Nanobody design against a thermonuclease family protein

The target is a thermonuclease family protein from Akkermansia.

Target sequence: MAFAESIRGVVINVIDGDTVILLEKTPEQMRTHRIRLEGIDAPERGQDGYEGAKKYLEKLIWGETVTVRYTENDRYGRILGEIWHGKMFVNEEMVKEGWAWIYKNFWNLYT

Starting nanobody, numbered sequentially along the chain: QVQLQESGGGLVQAGGSLRLSCAASGTISSIDPMGWYRQAPGKQREWVAGIFSGVGAEYADFVKGRFTISRDNAKNTVFLQMNSLKPEDTAVYYCNRISPSGETGETPWGKGTQVTVSS

The two are predicted to dock like this:
């Protein structure tokens, strides 16, 4: 099994084309998480396509409830995860629409 | 040092309204996400509503439509307008900052404000 955890929450901010802030709500607590879309790379600030990728991801999930599946955090404390909006695999959607590309170690997951 | 002062609670009949206030002091800024929580006797504290600069507000399913969270950034104050109150809303209500995962310091809870809804 490639995953061990999942979080369901609302996307309350889109930082760029591969990073979002998720609000997790449990019965007792609200907590935010920084989510990095695993396996893809989007343009960084100052690169061509930065605003377009950011806005496209906003169109897909900003303000929406999503499920994030993950196994690890990176060294900066971000969850490295797959974002699912219903049946839509958001990481893949960003690649299919030309706003992001597959990170080299993840070719089998997306191809 | 951060302090949270809740006020506006009281005794009200079912169907009534109350407006809760949460004055924040110290290092809480007007852009920090803020939330309301409640705790009834013998139960765990549960979240009620949250307010965020980007998305607006989120509500627990059980209170959605009856309560409205808002904030006055100039006064660093958060409000909870509570309408159509029910006996099951009886609890002590608390506000607090909504923390990011992995944050090492916790903002202490205030004393809360009692809301009692009679049938």

All structures and outcomes here come from computational modelling of the interface, and none has been measured in an experiment.

1. Problem: What follows from replacing P with R at position 100, in the binder's CDR3? Solution: The replacement is predicted to be helpful, and the variant becomes the incumbent, the design on which further replacements are made. P100 only grazes target R31 and T32, whereas R100 lies against target R34, and binder V55 gains contact with target N13. Neighbouring positive charges would ordinarily repel, so the benefit may come from the added packing or from freeing the loop of proline's constraint.

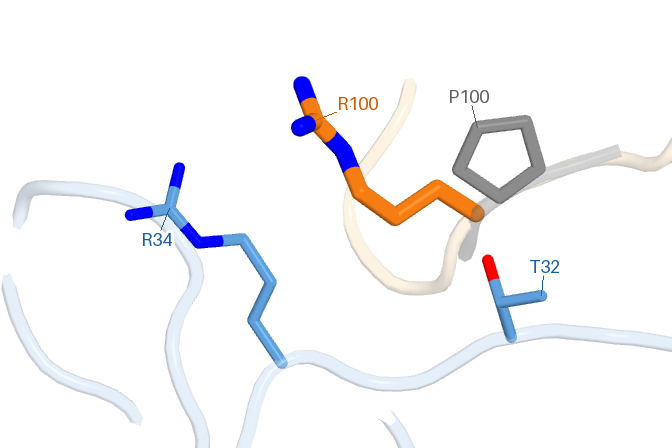
P to R at position 100 near target T32 and R34, with the old side chain gray, the new one orange and target residues blue. Dashes in these pictures mark polar contacts in a single prediction; the discussion ignores those that don't recur across predictions.

2. Problem: How does S to G at position 101, in CDR3, compare with the incumbent? Solution: It is predicted to be harmless but no improvement, so S101 stays. Glycine gives up the packing against target R31 and H33 and the hydrogen bond to H33, while binder W47 loses target Q29. The main-chain hydrogen bond with target T32 survives, which suggests that the backbone matters more here than the side chain.

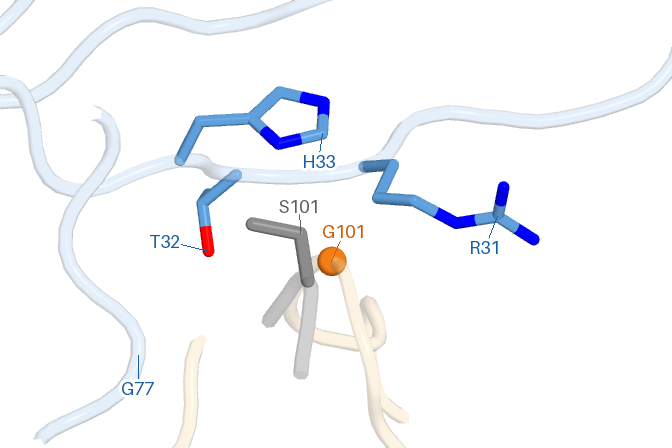
S to G at position 101, with target R31, T32, H33 and G77.

3. Problem: What does F to L at position 52, in CDR2, do? Solution: It is predicted to diminish binding, and F52 is kept. The aromatic ring spans target I12, L23 and T32, but leucine reaches only I12. Although also hydrophobic, it seems too small to cover this patch, and a new contact between binder I98 and target R31 does not make up the difference.

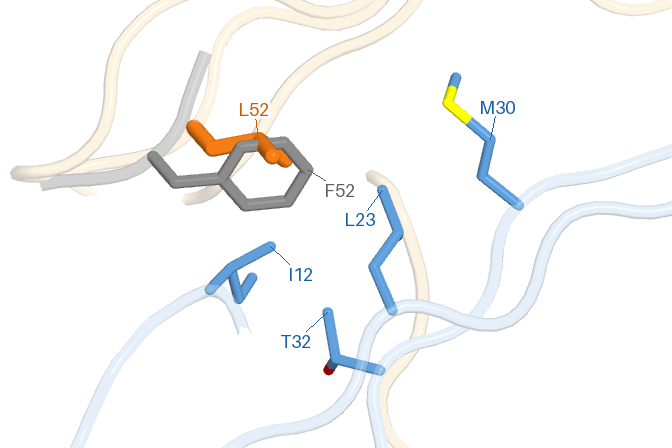
F to L at position 52, beside target I12, L23, M30 and T32.

4. Problem: How does the binder fare with I to N at position 98, in CDR3? Solution: The variant scores far below the incumbent and is dropped. I98 rests against the nonpolar side chain of target M30. The variant cannot be placed reliably on the target, so its contacts are unknown, but a polar amide is plausibly a poor partner for methionine.

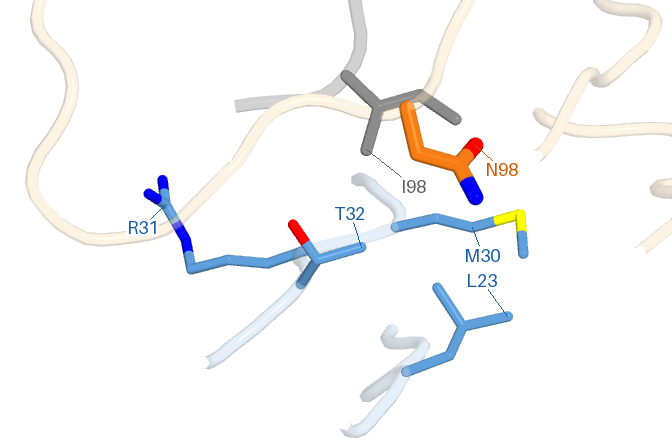
I to N at position 98, with target L23, M30, R31 and T32.

5. Problem: What is the effect of G to I at position 50, in CDR2? Solution: Predicted affinity decreases, so glycine remains. G50 lies just within reach of target M30, and the modelling settles on no trustworthy arrangement for the variant. A branched side chain may take up room that M30 needs, or the binder's backbone may depend on glycine here.

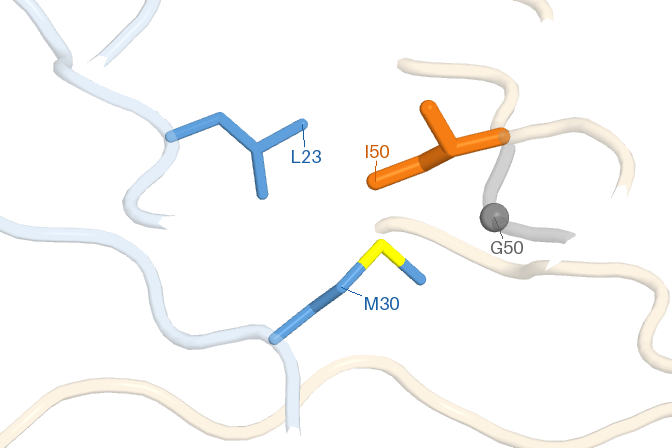
G to I at position 50, near target L23 and M30.

6. Problem: Where does F to M at position 52, in CDR2, leave the design? Solution: The variant is expected to be a much weaker binder and is set aside. No dependable complex emerges to show what becomes of the contacts with target I12, L23 and T32. A flexible methionine probably cannot stand in for a broad, rigid ring over these strand residues.

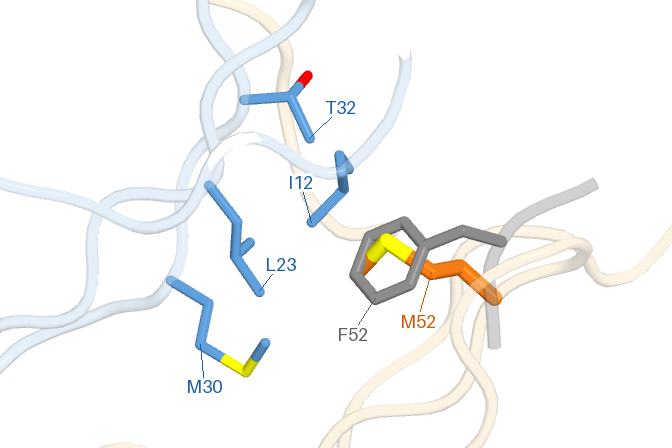
F to M at position 52, with target I12, L23, M30 and T32.

7. Problem: What happens with I to R at position 98, in CDR3? Solution: The replacement is predicted to be very harmful, and the incumbent stands. Isoleucine offers target M30 a compact hydrocarbon surface, whereas arginine is long and charged. The variant's binding geometry is uncertain, so crowding and repulsion from nearby target R31 are only possible explanations.

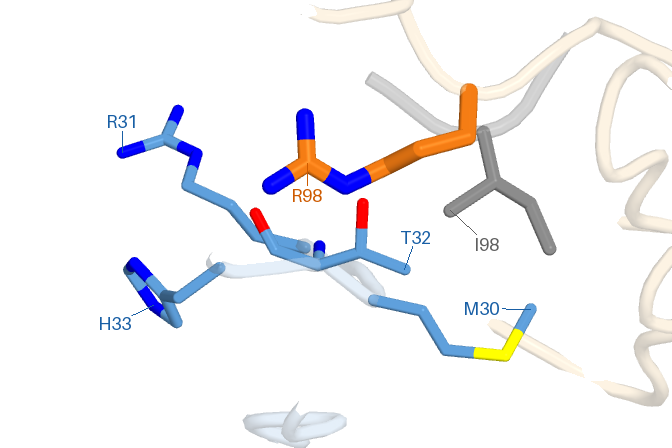
I to R at position 98, with the variant laid onto the earlier design's pose beside target M30, R31, T32 and H33.

8. Problem: How does S to E at position 99, in CDR3, affect the prediction? Solution: The variant scores about level with the incumbent, which keeps S99. Glutamate retains the main-chain hydrogen bond with target T32 and adds a salt bridge to target R31, while binder V55 loses target N13. The charge pair may only just repay that loss and the cost of taking water away from charged groups.

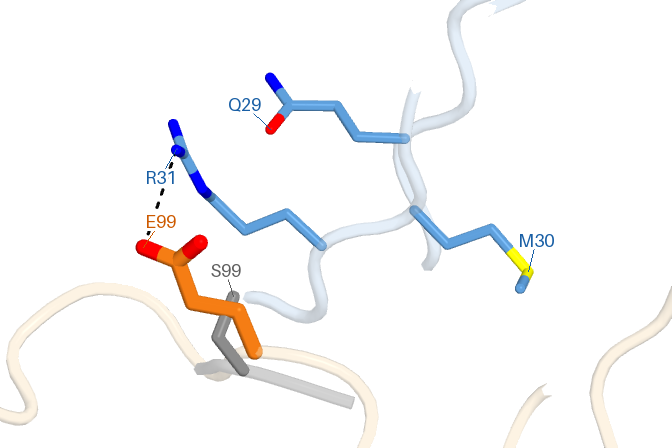
S to E at position 99, alongside target Q29, M30 and R31.

9. Problem: What comes of R to K at position 100, in CDR3? Solution: This variant is expected to be a weaker binder, so R100 is retained. Lysine loses the contact with target R34 and only skims target R31 and T32, much as proline does. Positive charge alone is evidently insufficient, and arginine's flat guanidinium group may be better able to lie against another arginine.

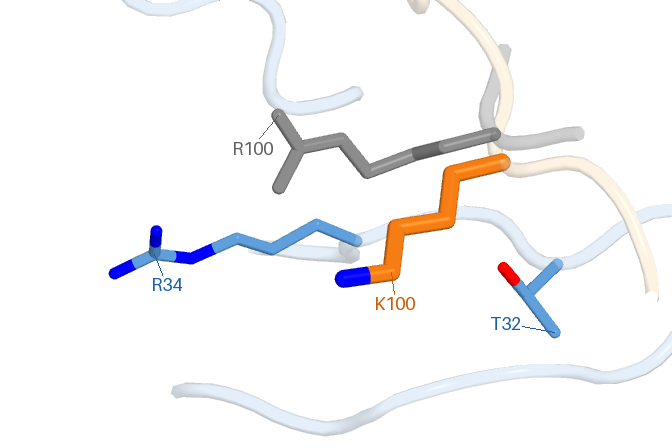
R to K at position 100, with target T32 and R34.

10. Problem: What does I to V at position 98, in CDR3, bring? Solution: It is predicted to boost binding, and the new incumbent carries V98 along with R100. Valine preserves the contact with target M30, while binder S99 gains a hydrogen bond to the M30 backbone and binder V55 loses target N13. A shorter side chain that is still branched and nonpolar may let CDR3 settle more comfortably against the target strand.

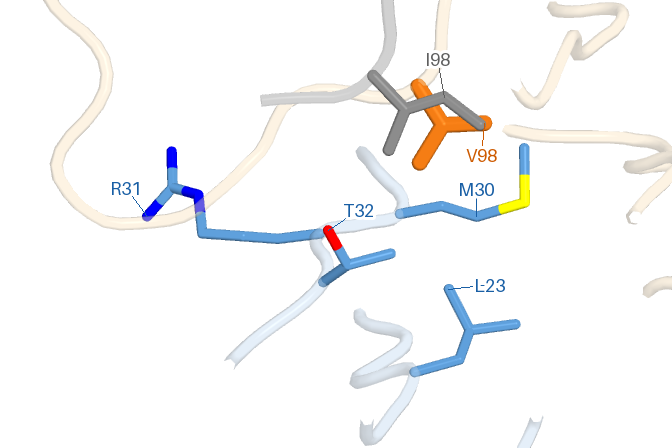
I to V at position 98, near target L23, M30, R31 and T32.

11. Problem: How does V to W at position 55, in CDR2, turn out? Solution: Predicted affinity increases greatly, and W55 joins V98 and R100 in the incumbent. Valine contacts only target I12, whereas tryptophan covers target V10, I12, W62 and G63. Binder S99 also gains packing against target R31 and loses its hydrogen bond to the target M30 backbone. The large indole ring probably helps by burying a mostly nonpolar surface that valine cannot span.

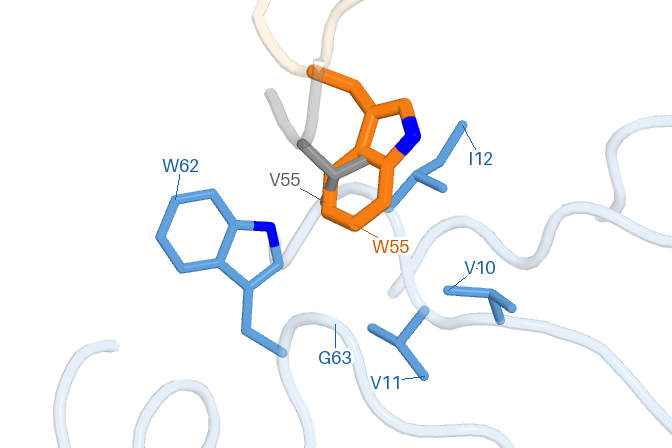
V to W at position 55, with target V10, V11, I12, W62 and G63.

12. Problem: What is the result of S to G at position 99, in CDR3? Solution: Predicted affinity is essentially unchanged, and serine stays. Glycine loses the hydrogen bond and packing with target R31 but keeps the main-chain bond to target T32, and binder V98 picks up contact with R31. Together with the glutamate variant, this suggests that position 99 contributes mainly through its backbone.

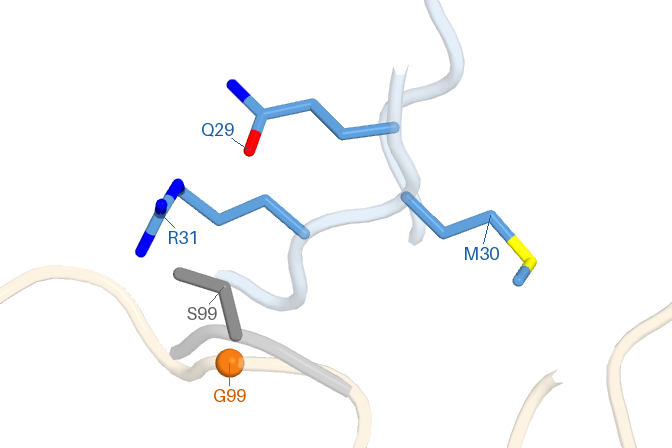
S to G at position 99, beside target Q29, M30 and R31.

13. Problem: How does R to I at position 100, in CDR3, compare? Solution: It scores far below the incumbent and is not adopted. In the incumbent's model, R100 now only brushes target R31 and T32 and no longer lies against target R34. Isoleucine reaches target N13, but binder W47 loses its packing with target P27, as does binder S99 with target R31. The binder may be shifting unfavorably, since arginine's own sparse contacts do not explain so large a drop.

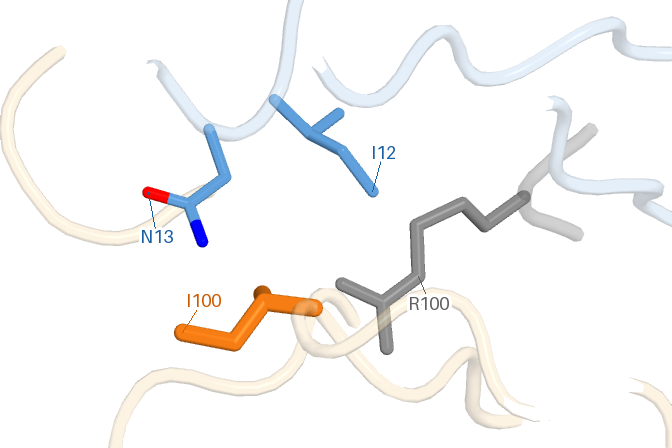
R to I at position 100, with the old binder laid onto the new pose near target I12 and N13.

14. Problem: What follows from G to R at position 35, in CDR1? Solution: The replacement is predicted to diminish binding sharply, so G35 remains. Glycine makes only marginal contact with target M30, and the variant has no well-defined position on the target. A long, charged side chain would plausibly intrude on the space where binder Y37, W47 and V98 meet that methionine.

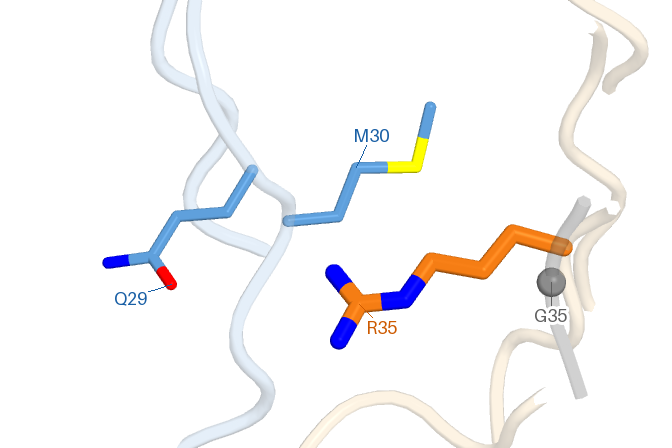
G to R at position 35, with target Q29 and M30.

15. Problem: With binder W55 and V98 now present, what does F to L at position 52 do? Solution: It is predicted to be harmful again, and F52 stays. The ring now touches target I12, L23, M30 and T32, of which leucine keeps only L23. Binder Y37 loses target M30 and binder S99 loses its packing with target R31, although binder W47 gains target E28. The improvements elsewhere apparently do not remove the need for the ring.

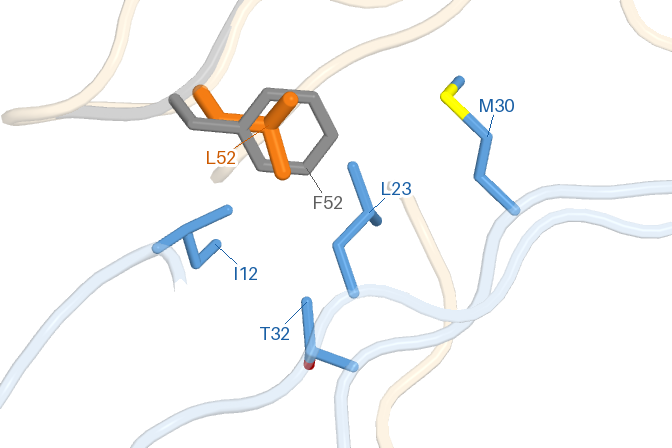
F to L at position 52, shown with target I12, L23, M30 and T32.

16. Problem: What is the effect of G to Y at position 50, in CDR2? Solution: The variant is expected to be a far weaker binder and is discarded. G50 sits at the fringe of target M30, and the complex with tyrosine is too uncertain for its contacts to be read. Isoleucine is unfavorable here and the larger tyrosine appears more so, which fits a shortage of space.

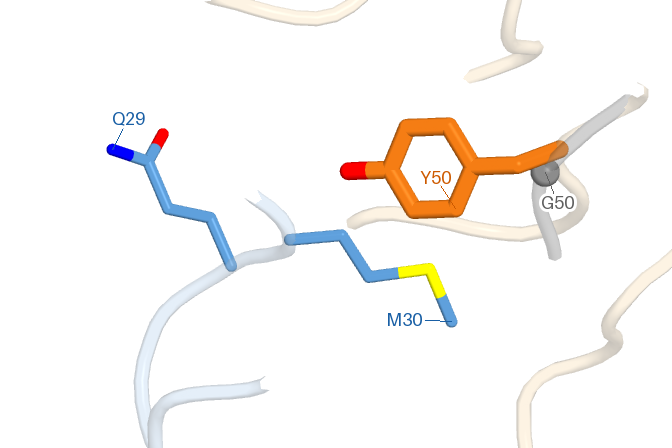
G to Y at position 50, near target Q29 and M30.

17. Problem: How does the binder fare with F to E at position 52, in CDR2? Solution: Predicted affinity decreases steeply, leaving the incumbent in place. The variant yields no reliable model of the complex. Glutamate removes the ring that covers target I12, L23, M30 and T32, and burying a carboxylate against this largely nonpolar patch is likely to be costly.

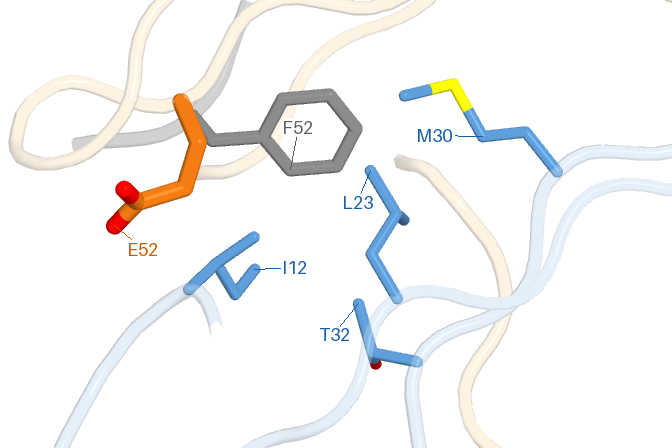
F to E at position 52, with target I12, L23, M30 and T32.

The best design overall is variant 11, which combines P to R at position 100, I to V at position 98 and V to W at position 55. It is expected to be a much stronger binder than the starting nanobody, and its interface is modelled with confidence.

Final sequence: QVQLQESGGGLVQAGGSLRLSCAASGTISSIDPMGWYRQAPGKQREWVAGIFSGWGAEYADFVKGRFTISRDNAKNTVFLQMNSLKPEDTAVYYCNRVSRSGETGETPWGKGTQVTVSS

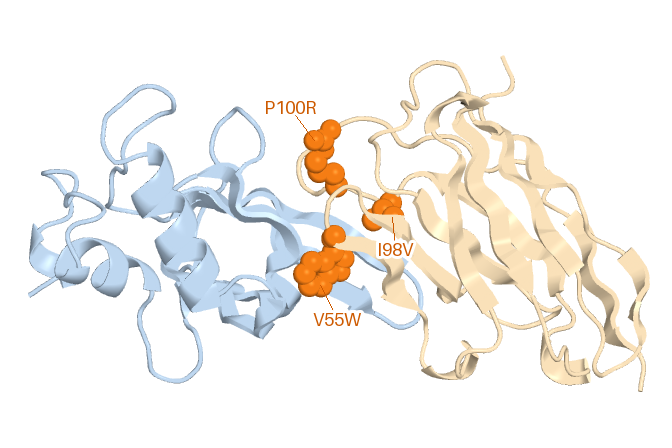
The whole final complex, with the target pale blue, the binder pale orange and the side chains that differ from the start as orange spheres.

The predictions favor a binder that covers the nonpolar side chains on this target's strands. Target M30 is central, contacted by binder Y37, W47, F52 and V98. Position 98 does best with a compact hydrophobic residue, valine ahead of isoleucine. Position 52 favors phenylalanine, which also spans target I12, L23 and T32, and tryptophan at position 55 extends the coverage to target V10, W62 and G63. Binder W47 additionally lies along target K25, P27 and Q29, and binder E58 forms a salt bridge with target K25, though no variant tests binder Y37, W47 or E58.

In CDR3, positions 99 and 101 hydrogen-bond to the backbone of target T32, and their side chains seem to matter little: both tolerate glycine, and an added salt bridge from position 99 brings no predicted gain. Position 100 favors arginine over proline, lysine and isoleucine, for reasons the contacts only partly reveal. The predictions argue against polar or charged residues at position 98, against exchanging the ring at position 52 for an aliphatic or acidic side chain, and against bulk at binder G35 and G50, where glycine probably leaves room for target M30.